The target is a septal ring lytic transglycosylase RlpA family protein from Acetobacteraceae, and the binder is an antibody Fv with a heavy chain (H:) and a light chain (L:), each numbered sequentially from its first residue.

Target sequence: MPEADARSASSEAMREAGPSQVGVASYYARHFNGRRMANGRPFDPASDTVAHRTLPFGTVVRVTNLSNGISVVGRVQDRGPWTRGRILDVSPRIARDLDMMRSGLARVEVVPVVEVAEARD

Starting binder, the first parent sequence: VH: QVQLVQSGAEVKKPGSSVKVSCKASGDSFGNHEISWVRQAPGQGLEWMGGIIPLLDDTNYAPKFQDTVTITADKSTNTVYMEMRSLRSEDTAVYYCASAPVGRGASNGLDPWGQGTLVTVSS VL: QSALTQPASVSGSPGQSITISCTGTSSDFGGLYFVSWYQQHPGKAPKLMIFDFSKRASGVSNRFSGSKSGNTASLTISGLQVEDEADYYCSSLNYITDTEVFGGGTKLTVL

Every structure and every verdict on binding below was computed from modelled interfaces; none was measured.

## Trial 1: H:I52G, H:D57F and H:G102Q

This variant carried three heavy-chain mutations: I to G at position 52 and D to F at position 57, both in CDR-H2, and G to Q at position 102 in CDR-H3. In the parent sequence, H:I52 packed against the target's V24. H:D57 also lay against V24 and formed a salt bridge with the target's R107, while the backbone of H:G102 hydrogen-bonded to the target's R86.

The predicted effect of the three mutations together was to weaken binding, and the parent sequence was kept. The model did not place the new residues reliably, so their contacts are unknown. One plausible contributor is the glycine at H:52, which has no side chain to cover V24, but the three changes were not separated.

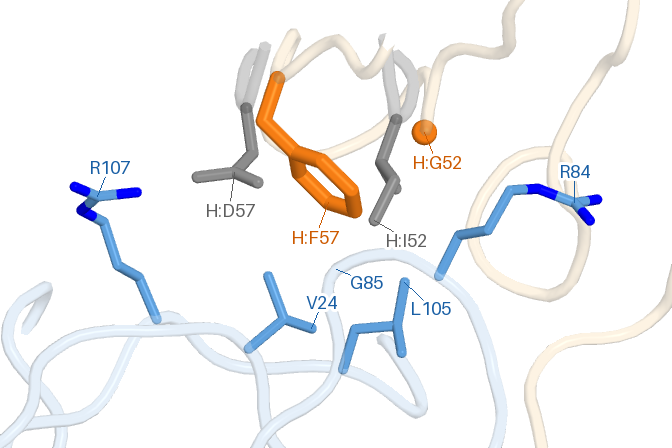
H:I52G and H:D57F near target residues V24, R84, G85, L105 and R107, with the old side chains in gray, the new ones in orange and the target's residues in blue. In every panel, a dashed line is a polar contact in that particular model; the text follows the consensus of the predictions, so the two can differ.

## Trial 2: L:D98F

The single mutation was D to F at position 98 of the light chain, in CDR-L3. L:D98 had a salt bridge with the target's R53, packed on the target's R84, and used its side chain to hydrogen-bond to the backbone of the target's G85.

Relative to the parent sequence, binding was predicted to be weakened, and the mutation was not carried forward. The position of the phenylalanine could not be modelled with confidence. Its large aromatic ring may have been hard to accommodate here, although the acid's polar contacts were removed by the same change.

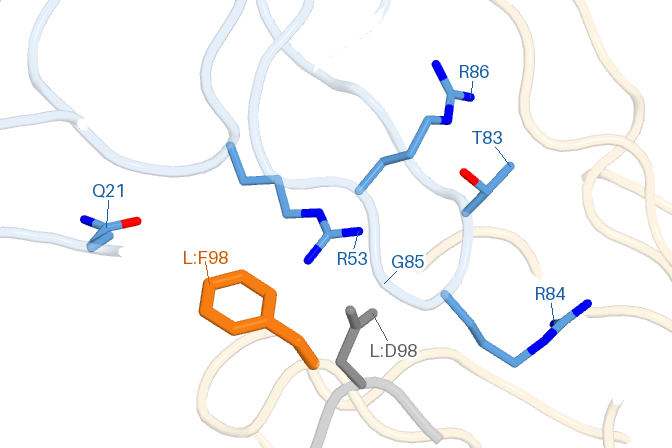
L:D98F with target residues Q21, R53, T83, R84, G85 and R86.

## Trial 3: L:Y95R

Here Y was changed to R at position 95, also in CDR-L3. In the parent sequence L:Y95 sat at the margin of the interface, with only a slight contact to the target's R53.

Predicted affinity for the target, with the parent sequence as reference, decreased, so L:Y95 was retained. No dependable contacts could be assigned to the arginine. A likely difficulty is charge: a second positive group was brought near the target's R53, where like charges repel.

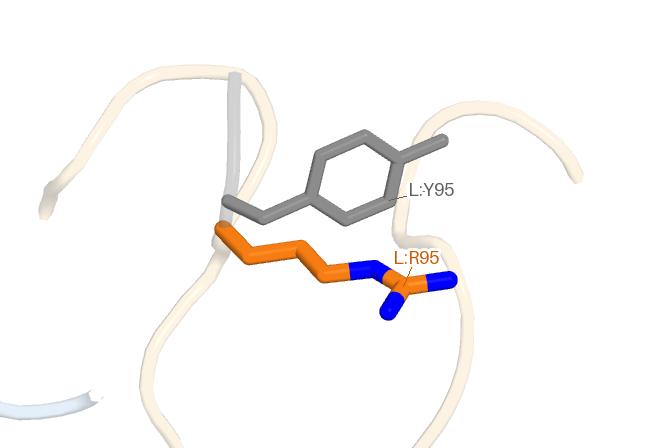
L:Y95R, with no target residue close enough to be drawn.

## Trial 4: H:I52M

This variant returned to position 52 in CDR-H2, with I to M as its only mutation. H:I52 packed on the target's V24.

The variant showed about the same predicted binding to the target as the parent sequence, which remained in place. H:M52 still covered V24 and also reached the target's G85. Both side chains are nonpolar and of similar bulk, which probably explains why the exchange was tolerated; the added contact brought no predicted gain.

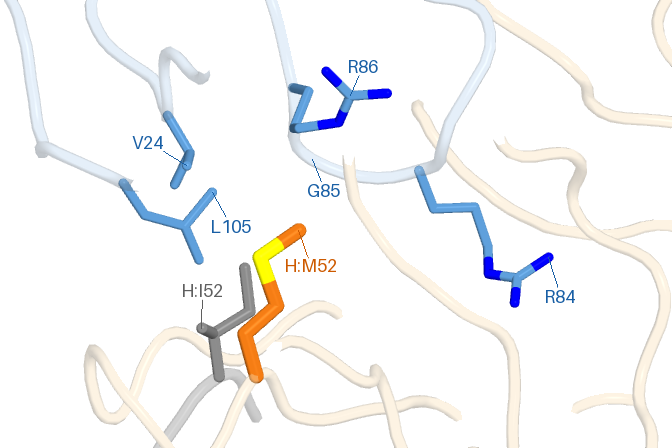
H:I52M with target residues V24, R84, G85, R86 and L105.

## Trial 5: H:N31W, L:F34Y and L:L93E

Three mutations were combined: N to W at position 31 in CDR-H1, F to Y at position 34 in CDR-L1, and L to E at position 93 in CDR-L3. H:N31 had packed on the target's L105, L:F34 on the target's W82, and L:L93 on the target's T83 and R84.

The combination was predicted to weaken binding, and none of its mutations was kept. The modelled placement of all three replacements was uncertain. Tryptophan is much larger than asparagine and may have fitted poorly beside L105, but the result cannot be assigned to any one of the three.

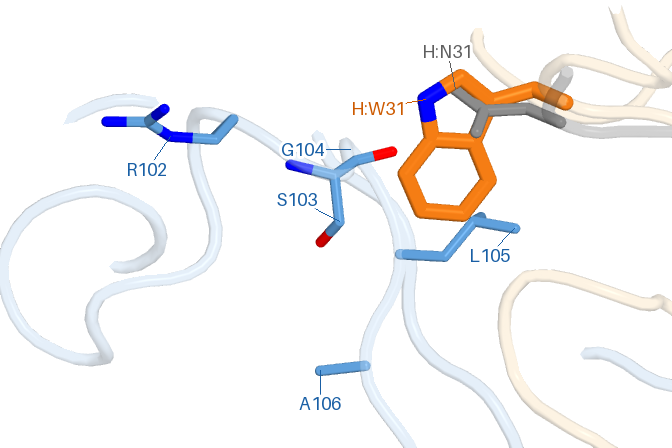
H:N31W, laid onto the earlier design's pose, with target residues R102, S103, G104, L105 and A106.

## Trial 6: H:N107T, L:L93M and L:E100L

The mutations were N to T at position 107 in CDR-H3, and L to M at position 93 and E to L at position 100, both in CDR-L3. H:N107 made only marginal contact with the target's W82, T83 and R84. L:L93 packed on T83 and R84, and L:E100 formed a salt bridge with R84.

Measured against the parent sequence, the binding call was a predicted weakening, and the parent sequence stood. No reliable new contacts were resolved. The loss of a negative charge opposite the target's R84 is a reasonable suspect, since leucine cannot replace a salt bridge, yet the other two mutations may also have contributed.

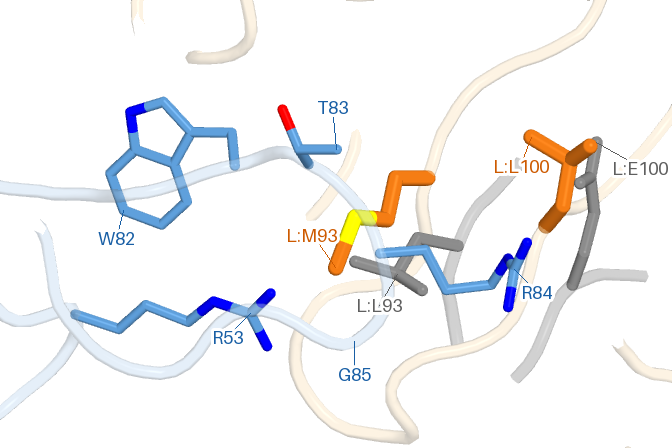
L:L93M and L:E100L with target residues R53, W82, T83, R84 and G85.

## Trial 7: H:L54D, H:L55E and H:G104N

Two neighbouring leucines of CDR-H2 were made acidic, L to D at position 54 and L to E at position 55, together with G to N at position 104 in CDR-H3. H:L54 had packed on the target's S103 and L105, and H:L55 on the target's V24, L105 and A106. H:G104 came only just within reach of the target's F32.

Predicted affinity fell, and the parent sequence was unchanged. The new side chains had no trustworthy modelled position. Placing charged groups against the nonpolar V24, L105 and A106 was probably unfavorable, though the share of each mutation is unknown.

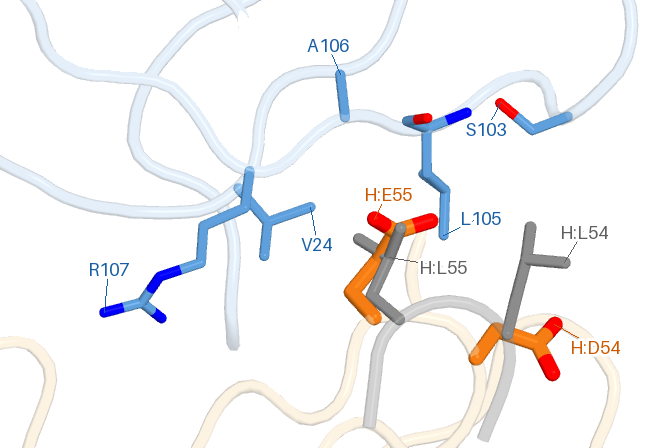
H:L54D and H:L55E with target residues V24, S103, L105, A106 and R107.

## Trial 8: L:D98L

The single mutation was D to L at position 98 in CDR-L3. As before, L:D98 paired with the target's R53, packed on R84, and hydrogen-bonded through its side chain to the backbone of G85.

The variant showed improved predicted binding to the target and became the new parent sequence. L:L98 packed on R53, and its backbone hydrogen-bonded with that of G85. Elsewhere, the side chain of H:N107 gained a hydrogen bond to the backbone of the target's W82. The salt bridge was evidently dispensable in the model; leucine, nonpolar and smaller than phenylalanine, may simply have suited the space better.

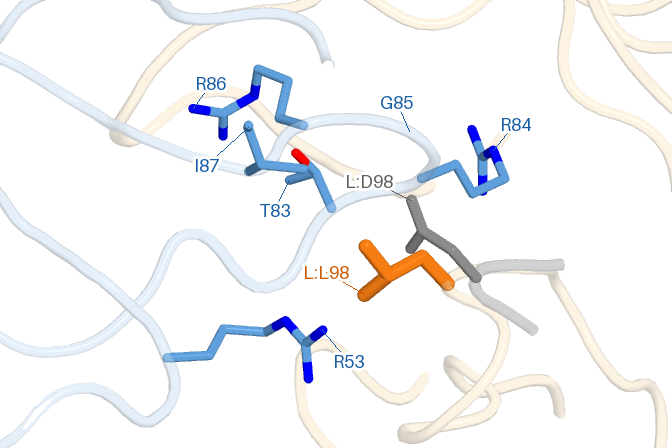
L:D98L with target residues R53, T83, R84, G85, R86 and I87.

## Trial 9: H:R103Y, H:L109F and L:Y95S

This variant added R to Y at position 103 and L to F at position 109, both in CDR-H3, and Y to S at position 95 in CDR-L3. H:R103 was heavily engaged: it formed salt bridges with the target's D78 and D89, packed on Y28, F32 and D89, and hydrogen-bonded through its backbone to S26 and through its side chain to the backbone of R79. H:L109 made slight contact with R84. L:Y95 now packed on W82, and its backbone hydrogen-bonded to R53.

With the parent sequence as reference, predicted affinity increased by a large margin, and all three mutations were carried forward. H:Y103 packed on the target's Y27, Y28, A29 and D89, H:F109 packed on R84, and L:S95 had no steady contact. The backbones of H:V101 and H:A105 gained hydrogen bonds to R86 and T83, and L:F34 packed on R53. In exchange, H:E33 and H:W47 lost packing on R84, and H:D57 lost packing on V24. An aromatic residue beside the target's two tyrosines is a plausible source of gain, but no variant isolated it.

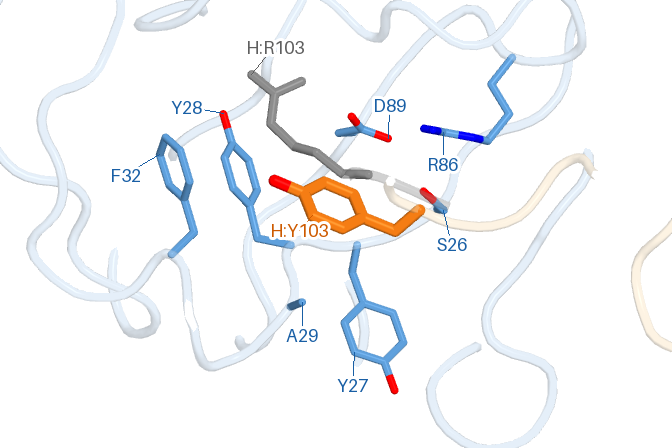
H:R103Y with target residues S26, Y27, Y28, A29, F32, R86 and D89.

## Trial 10: H:L55V, H:G104S and L:E100N

The mutations were L to V at position 55 in CDR-H2, G to S at position 104 in CDR-H3, and E to N at position 100 in CDR-L3. H:L55 packed on the target's V24, L105 and A106; H:G104 lay at the edge of T83 and R86; and L:E100 held its salt bridge with R84.

Together these mutations were predicted to weaken binding greatly, and the parent sequence was retained. H:V55 kept only the packing on L105, while H:S104 made faint contact with A29 and H31. L:N100 packed on R84 and hydrogen-bonded to it. H:E33 regained packing on R84 and H:D57 on V24, but the H:A105 hydrogen bond to T83 disappeared, as did the packing of H:N107 and L:F34 on R84. Neutral asparagine cannot supply the charge that glutamate offered R84, which may be part of the cause.

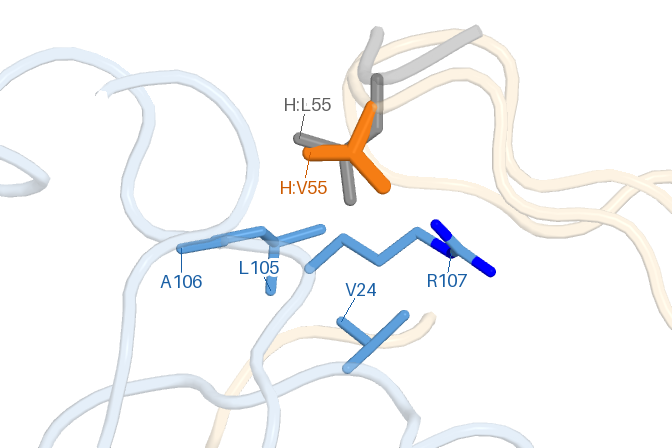
H:L55V with target residues V24, L105, A106 and R107.

## Trial 11: H:G102L

G was changed to L at position 102 in CDR-H3, with no other mutation. The backbone of H:G102 hydrogen-bonded to the target's R86.

The variant showed much reduced predicted binding, and the glycine stayed. H:L102 packed on the target's G104 and L105, but its hydrogen bond to R86 was gone and the whole pose shifted. H:A105 and H:N107 lost contacts with T83 and R84, while H:D57 gained packing on V24 and L:L98 on R53. The added bulk may have displaced the loop from its earlier arrangement.

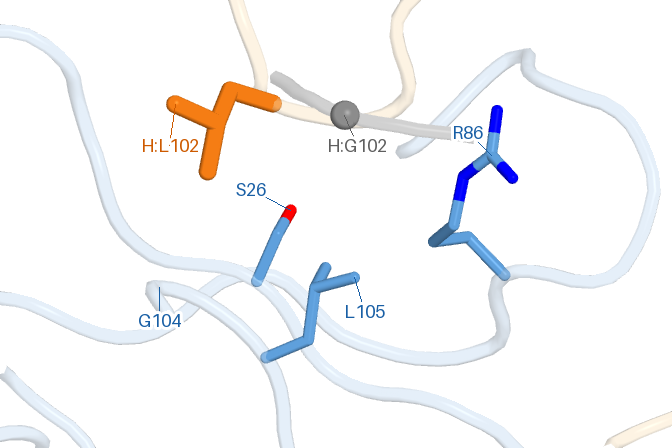
H:G102L with target residues S26, R86, G104 and L105.

## Trial 12: H:L55D, H:D57H and H:F109Y

This variant combined L to D at position 55 and D to H at position 57, in CDR-H2, with F to Y at position 109 in CDR-H3. H:L55 packed on the target's V24, L105 and A106, H:D57 packed on R107 and formed a salt bridge with it, and H:F109 packed on R84.

Binding was predicted to be far weaker than that of the parent sequence, which was kept. The model gave no firm account of the new contacts. A charged aspartate facing a nonpolar patch is again a likely liability, but the three mutations were tested only together.

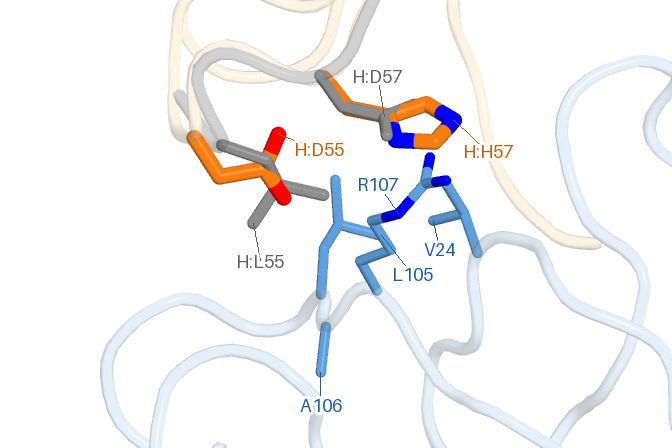
H:L55D and H:D57H, laid onto the earlier design's pose, with target residues V24, L105, A106 and R107.

## Trial 13: H:D57T

D was changed to T at position 57 in CDR-H2. H:D57 packed on the target's R107 and formed a salt bridge with it.

Predicted affinity was maintained at about the level of the parent sequence, and the mutation was not carried forward. H:T57 still packed on R107, without the salt bridge. The retained packing may have been enough to offset the lost charge pair.

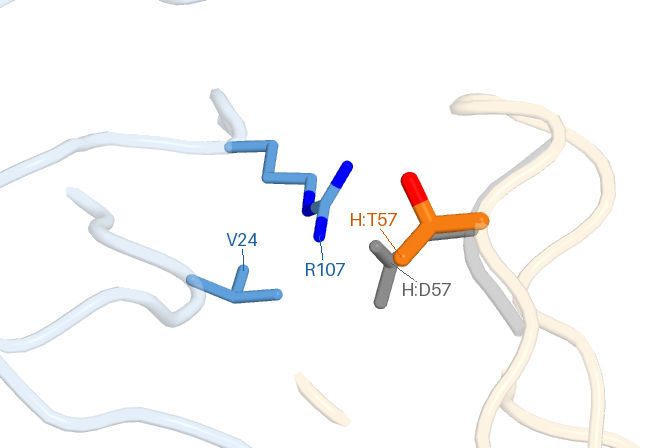
H:D57T with target residues V24 and R107.

## Trial 14: H:D57T, H:G102L and L:F34R

The mutations were D to T at position 57 in CDR-H2, G to L at position 102 in CDR-H3, and F to R at position 34 in CDR-L1. H:D57 packed on and paired with the target's R107, and the H:G102 backbone hydrogen-bonded to R86. L:F34 packed on R53, W82, T83 and R84.

Binding was predicted to improve on the parent sequence, and all three mutations were adopted. H:T57 packed on V24 and R107. H:L102 packed on G104 and L105, this time with its backbone hydrogen bond to R86 intact. The side chain of L:R34 hydrogen-bonded to T83 and to the backbone of W82, and it also packed on W82. H:N31 gained a hydrogen bond to the backbone of S103, and H:E33 and H:W47 regained packing on R84; H:A105 and H:N107 lost contacts with T83 and W82. The polar contacts of L:R34 may have helped, but it was never tested alone.

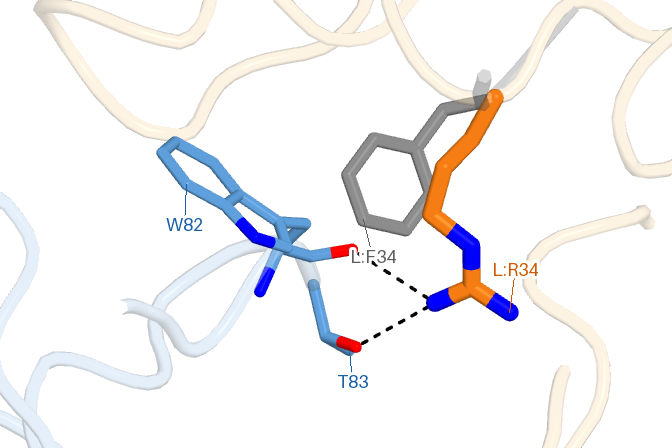
L:F34R, with the old binder laid onto the new pose, beside target residues W82 and T83.

## The overall best

The variant from trial 14 was the best overall, with predicted binding far stronger than that of the starting binder.

Final binder: VH: QVQLVQSGAEVKKPGSSVKVSCKASGDSFGNHEISWVRQAPGQGLEWMGGIIPLLDTTNYAPKFQDTVTITADKSTNTVYMEMRSLRSEDTAVYYCASAPVLYGASNGFDPWGQGTLVTVSS VL: QSALTQPASVSGSPGQSITISCTGTSSDFGGLYRVSWYQQHPGKAPKLMIFDFSKRASGVSNRFSGSKSGNTASLTISGLQVEDEADYYCSSLNSITLTEVFGGGTKLTVL

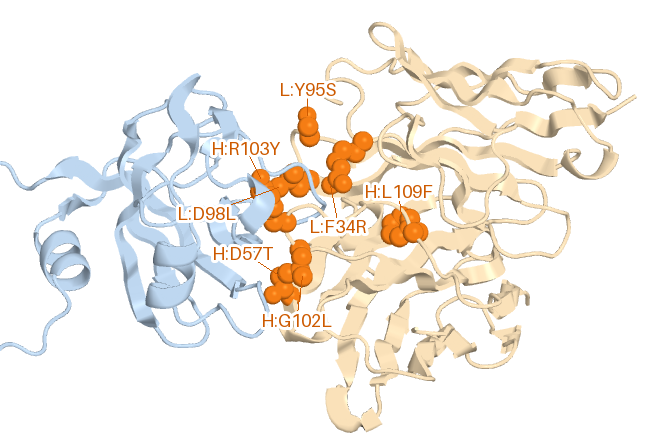
The whole final complex, with the target in pale blue, the binder in pale orange, and the side chains that differ from the start as orange spheres.

## What this target wants from a binder

The predictions favor a nonpolar CDR-H2 surface against the target's V24, L105 and A106. Isoleucine or methionine served at H:52, and leucine is the safest choice at H:55. Acids at H:54 and H:55 are best avoided, although they were tested only in combinations. H:57 is more permissive: aspartate and threonine were predicted to be about equal.

The target's R84 calls for a negative partner. L:E100 filled that role, and both variants that replaced it were predicted to be weaker, though each carried other mutations. At L:98, close to R53 and G85, leucine was favored over aspartate, and phenylalanine was disfavored. Arginine at L:95 is also best avoided.

Tyrosine at H:103, beside the target's Y27 and Y28, and phenylalanine at H:109, against R84, both belong to the favored design, but their separate contributions are unknown. So is that of arginine at L:34, next to W82 and T83. Leucine at H:102 depends on its surroundings: it was predicted to be harmful alone, yet acceptable in a combination that preserved the backbone hydrogen bond to R86.